The target is the CRISPR type III-B/RAMP module-associated protein Cmr5 from Desulfitobacterium dehalogenans.

Target sequence: MSVKSFYLERAKYAYDEIVEFKKKHSNNQSKSQSKLKSYSKSIPSYIKMNGLLATVAFLNNKRNGNDSVDKEAYKGLYDITVKWLKQAGFLKIENNDLLDSLVKSSPSKYKNVEREVLSLFTWIRRFAEGELEGED

Starting nanobody, numbered sequentially along the chain: QVQLQESGGGLVQAGGSLRLSCAVSGIIISSAVLYWYRQAPGKQRELVAIIFTNGLKLYADSAKGRFTISRDNTKNTVYLQMDNLKPEDTAVYYCNARIYTVSYWGQGTQVTVSS

All structures and binding outcomes here are computational predictions, and none has been measured.

## Step 1: Leu58Trp

The substitution Leu58Trp, in the nanobody's CDR2 loop, is predicted to be strongly deleterious. Leu58 sits against the target's Tyr7, Leu8 and Trp123, a hydrophobic patch suited to an aliphatic side chain. The variant cannot be placed reliably, perhaps because tryptophan is too bulky. The starting design remains the baseline.

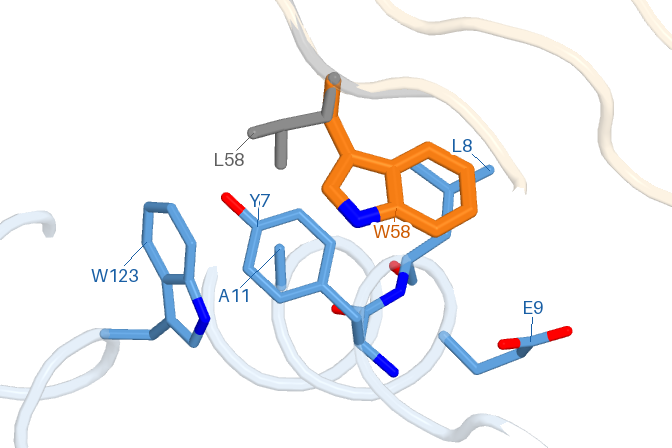
Leu58Trp overlaid on the earlier pose, with the old side chain gray, the new one orange, and target Tyr7, Leu8 and Trp123 blue. In every panel, a dashed line is a polar contact in that particular model; the description keeps to bonds found in a majority of the models.

## Step 2: Phe52Val

Phe52Val, also in CDR2, scores far below the baseline and is dropped. Phe52 meets two target aromatics, Tyr15 and Phe127, whereas valine yields no dependable binding geometry. Its short side chain probably cannot span both rings.

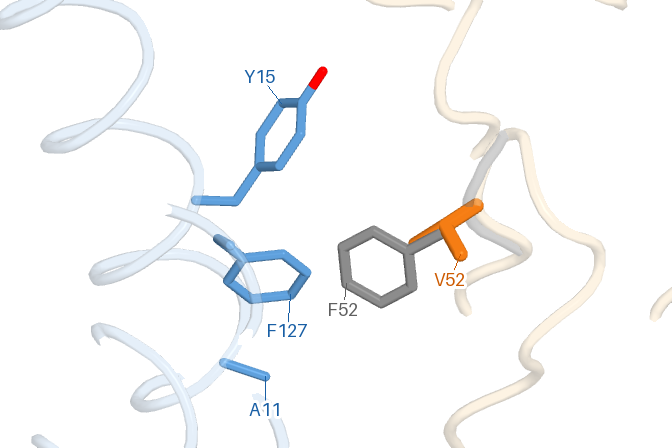
Phe52Val overlaid on the earlier pose, with target Ala11, Tyr15 and Phe127.

## Step 3: Thr101Tyr

With Thr101Tyr in CDR3, the nanobody is predicted to bind much worse, so threonine stays. Thr101 lies against the target's Glu20 and Lys23. The variant's position is uncertain, which suggests that this helical surface accommodates a small polar side chain more readily than a large ring.

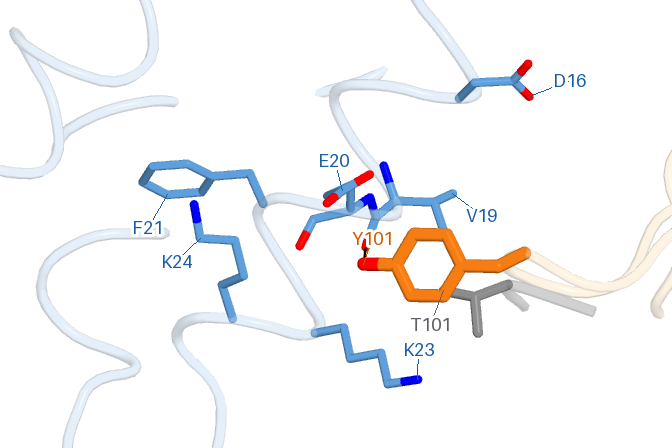
Thr101Tyr with nearby target residues, including Val19, Glu20 and Lys23.

## Step 4: Tyr100Gln and Thr101Lys

Together, Tyr100Gln and Thr101Lys in CDR3 make a poorer predicted binder, and neither is kept. In the baseline, Tyr100 contacts the target's Val19, Lys22 and Lys23, and Thr101 also touches Lys23. No convincing complex emerges for the variant. Lys101 might be too long or be repelled by Lys23, but the two effects cannot be separated.

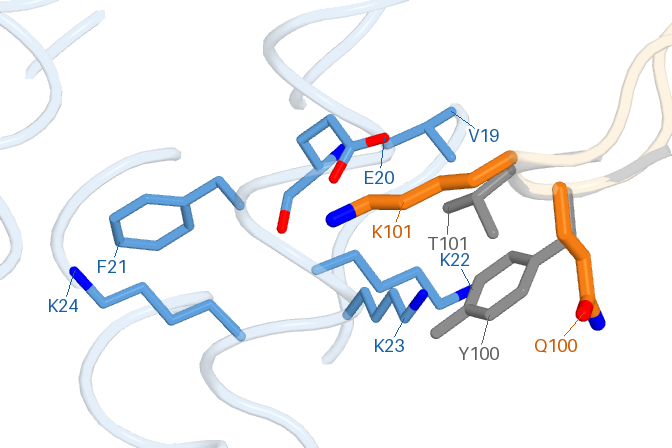
Tyr100Gln and Thr101Lys overlaid on the earlier pose, with target residues Val19 through Lys24.

## Step 5: Leu56Asp

Leu56Asp in CDR2 is predicted to destabilize the complex and is discarded. Leu56 rests on the target's Trp123 and Arg126. Aspartate could in principle pair with the arginine, but no reliable arrangement is found. The likely cost is replacing a nonpolar contact with a charge beside the tryptophan ring.

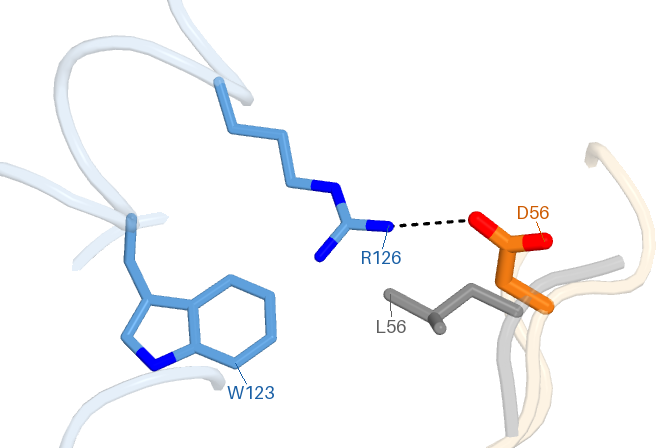
Leu56Asp with target Trp123 and Arg126.

## Step 6: Tyr100Lys

Tyr100Lys in CDR3 is predicted to be roughly neutral, leaving the baseline unchanged. Where tyrosine lies along the target's Val19, Lys22 and Lys23, lysine only grazes Val19. The binder's Leu56 also loses contact with target Arg126. These contacts apparently contribute little overall: a residue can touch the target without being essential.

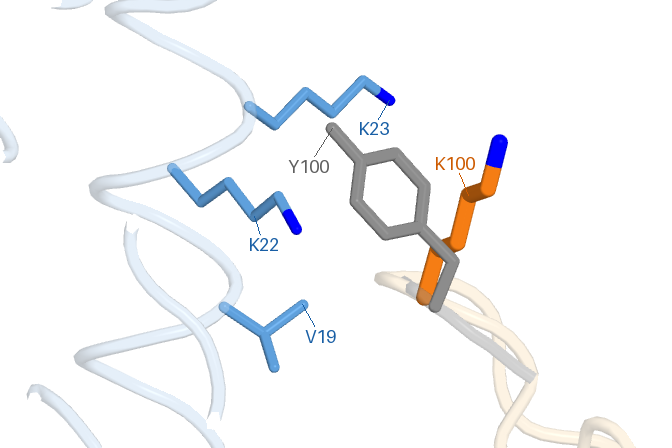
Tyr100Lys with target Val19, Lys22 and Lys23.

## Step 7: Arg98Leu

Arg98Leu in CDR3 is predicted to be beneficial, and the variant becomes the baseline. Arg98 forms salt bridges with the target's Asp16 and Glu20, but also sits near the positively charged Lys12. Leucine gives up both bridges and settles against target Tyr15.

Relief of charge repulsion and a new hydrophobic contact plausibly outweigh the loss. Surface salt bridges often yield little net energy, because both partners must shed water to form them.

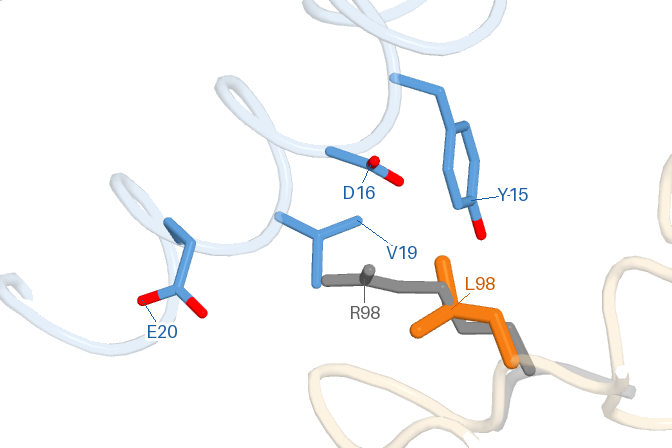
Arg98Leu with target Tyr15, Asp16, Val19 and Glu20.

## Step 8: Ile50Pro and Leu56Phe

The CDR2 pair Ile50Pro and Leu56Phe scores far below the new baseline and is rejected. Ile50 touches the target's Leu8 and Leu56 its Trp123, but the variant has no well-defined placement. Proline may distort the strand by removing a backbone hydrogen-bond donor, or phenylalanine may crowd Trp123.

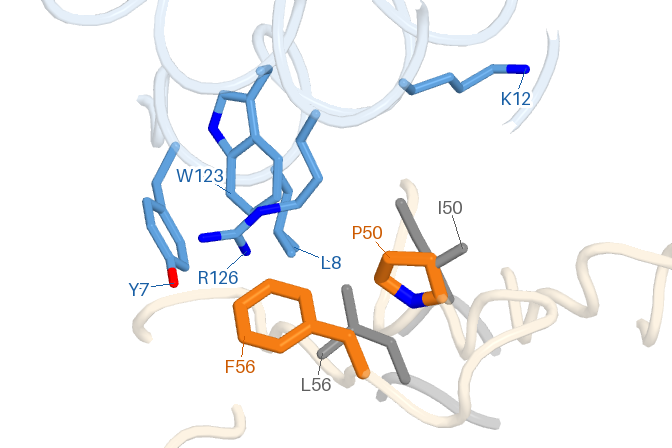
Ile50Pro and Leu56Phe with target residues including Leu8, Trp123 and Arg126.

## Step 9: Leu58Ser

Leu58Ser in CDR2 gives a much poorer predicted binder, so leucine is retained. No trustworthy model of the complex results, and serine is probably too small and polar to cover the target's Tyr7, Leu8 and Trp123. Taken with Leu58Trp, this suggests a need for a hydrophobic side chain of intermediate size.

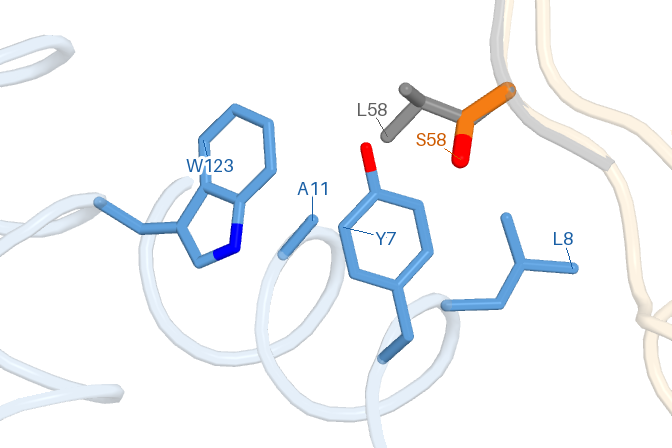
Leu58Ser overlaid on the earlier pose, with target Tyr7, Leu8, Ala11 and Trp123.

## Step 10: Leu98Ile and Tyr100Phe

Combining Leu98Ile and Tyr100Phe in CDR3 is predicted to destabilize the complex greatly, and the baseline stands. Leu98 contacts the target's Tyr15, and Tyr100 its Val19, Lys22 and Lys23, while the variant's binding mode is unresolved. These contacts do not explain so large an effect from conservative changes. Since position 100 tolerates lysine, isoleucine's branching near the backbone is a suspect, but it is not tested alone.

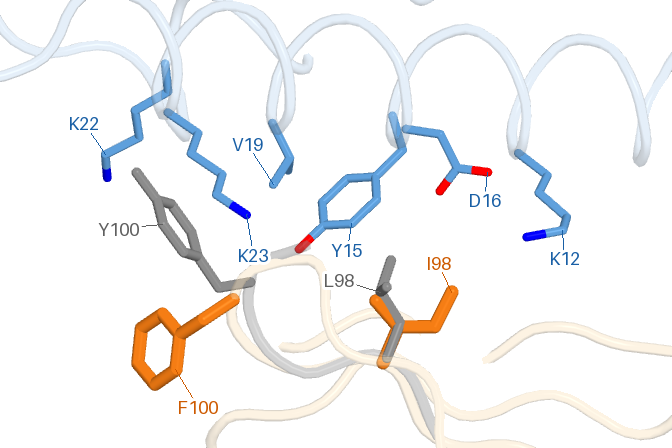
Leu98Ile and Tyr100Phe with target residues including Tyr15, Val19, Lys22 and Lys23.

## Step 11: Tyr35Ser

In CDR1, Tyr35Ser is predicted to be highly deleterious and is not adopted. Tyr35 lies against the target's Lys12, and an aromatic ring suits both the hydrocarbon stem and the charge of lysine. Serine presumably cannot reach that far, and the variant finds no clear position on the target.

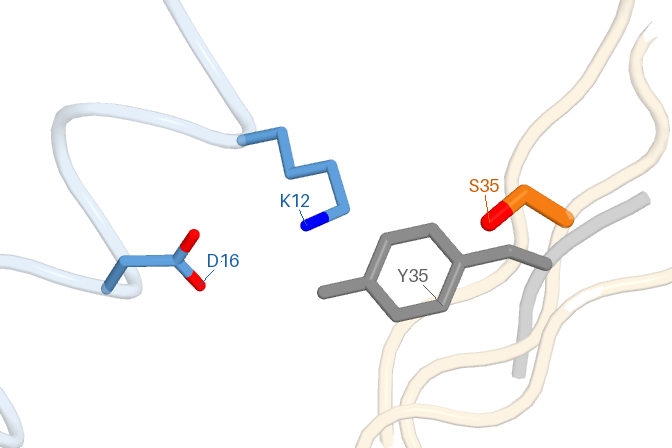
Tyr35Ser with target Lys12 and Asp16.

## Step 12: Ile50Pro and Leu58Gln

A variant carrying Ile50Pro and Leu58Gln in CDR2 is predicted to bind far worse and is set aside. Both original residues touch the target's Leu8, and without them the model of the complex is unreliable. Backbone strain or a polar amide on the hydrophobic patch could be responsible, as neither substitution is isolated.

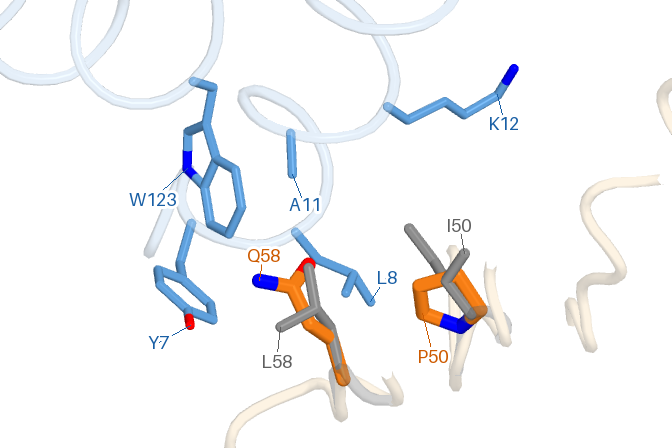
Ile50Pro and Leu58Gln overlaid on the earlier pose, with target residues including Tyr7, Leu8 and Trp123.

## Step 13: Thr101Arg

Thr101Arg in CDR3 scores far below the baseline, which keeps its threonine. In this baseline, Thr101 fits against the target's Val19, Glu20 and Lys23 and hydrogen-bonds to Lys23. Arginine leaves the binding geometry in doubt. Repulsion from Lys23 may contribute, but excess size would also account for the result with uncharged tyrosine.

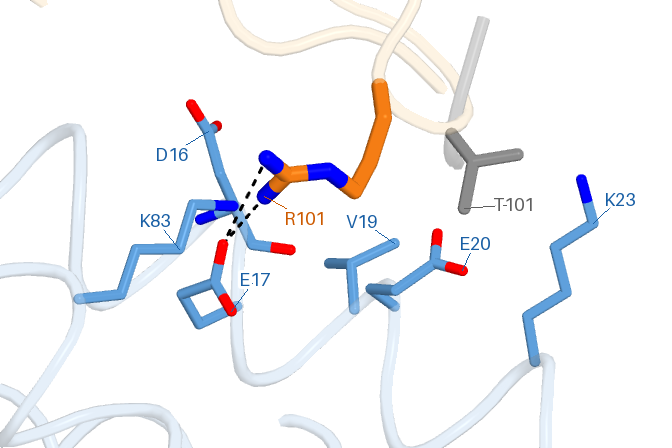
Thr101Arg with target residues including Asp16, Val19, Glu20 and Lys23.

## Step 14: Phe52Tyr

Phe52Tyr in CDR2 is predicted to stabilize the complex and joins Arg98Leu in the baseline. Tyrosine meets the same target residues as phenylalanine, Tyr15 and Phe127, preserving the aromatic cluster. The added hydroxyl gains no identified partner, so the contacts do not explain the improvement.

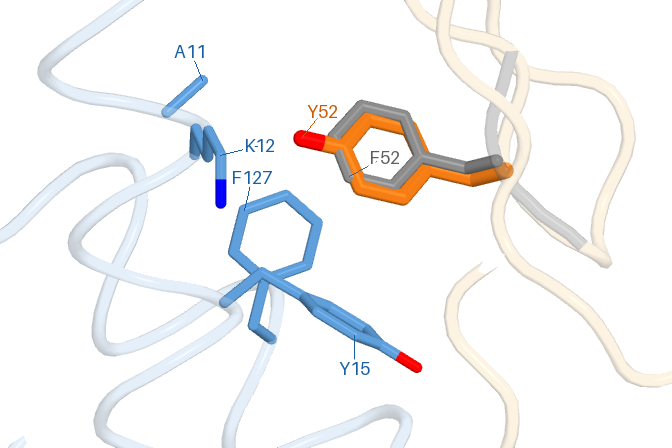
Phe52Tyr with target Ala11, Lys12, Tyr15 and Phe127.

## Step 15: Tyr52Arg

At the same position, Tyr52Arg makes a far poorer predicted binder, and tyrosine stays. With the ring that contacts target Tyr15 and Phe127 removed, no credible complex is obtained. Both small, nonpolar valine and long, charged arginine fare badly here, suggesting that this site favors an aromatic ring.

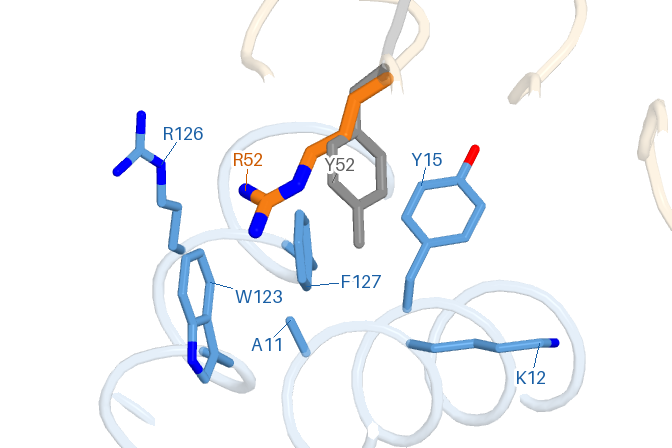
Tyr52Arg overlaid on the earlier pose, with target residues including Tyr15, Arg126 and Phe127.

## Step 16: Thr53Lys and Tyr100Gly

With Thr53Lys in CDR2 and Tyr100Gly in CDR3, the nanobody is predicted to bind better, and both are carried forward. Thr53 has no consistent target contact, whereas Lys53 forms a salt bridge with target Glu131. Gly100 gives up tyrosine's contacts with the target's Lys22 and Lys23 and only brushes Val19.

The new charge pair is a plausible source of the gain, and step 6 suggests that the tyrosine is dispensable. Glycine could also relax the loop, however, so neither substitution can take sole credit.

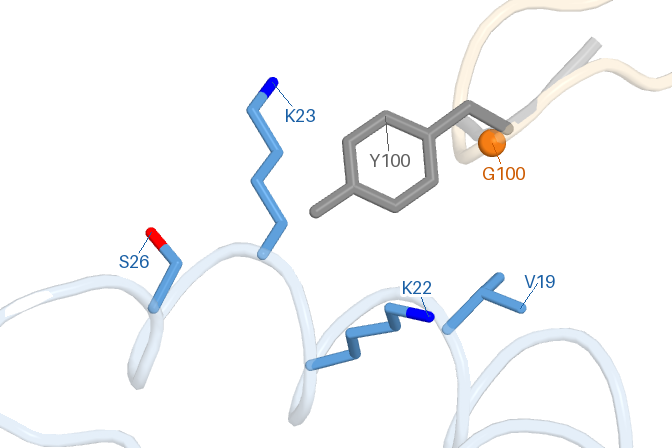
Tyr100Gly with target Val19, Lys22, Lys23 and Ser26.

## The resulting design

The best design carries Phe52Tyr, Thr53Lys, Arg98Leu and Tyr100Gly. It is predicted to bind far better than the starting nanobody, and its interface is modelled with confidence.

Final sequence: QVQLQESGGGLVQAGGSLRLSCAVSGIIISSAVLYWYRQAPGKQRELVAIIYKNGLKLYADSAKGRFTISRDNTKNTVYLQMDNLKPEDTAVYYCNALIGTVSYWGQGTQVTVSS

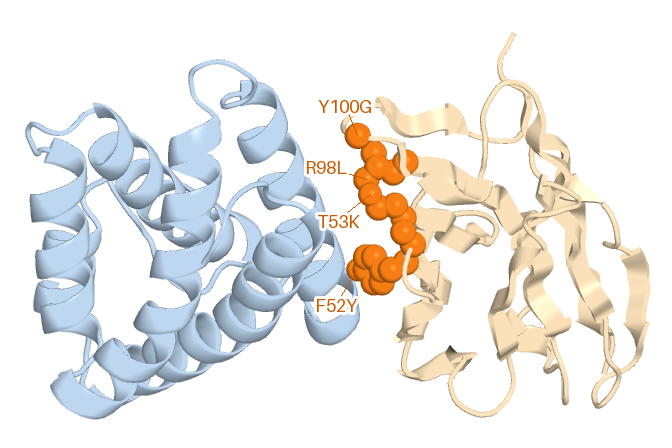
The whole final complex, with the target pale blue, the binder pale orange and side chains that differ from the start as orange spheres.

Against Cmr5, the predictions favor a largely hydrophobic interface. Binder position 52 needs an aromatic ring, preferably tyrosine, against target Tyr15 and Phe127. Leucine is preferred to arginine at 98, where it joins the binder's Val33 on Tyr15. Leucines at 56 and 58 cover target Trp123, with Leu58 also reaching Tyr7 and Leu8. The binder's Ile50 and framework Leu47 add contacts to Leu8, while Tyr35 and Leu47 meet target Lys12.

Around this core, the predictions favor a small polar threonine at 101, and a lysine at 53 facing target Glu131 in combination with glycine at 100. They argue against large side chains at 101, much larger or smaller ones at 58, aspartate at 56, and loss of the ring at 35 or 52. Proline at 50, phenylalanine at 56 and isoleucine at 98 also warrant caution, although the evidence against them comes only from paired substitutions.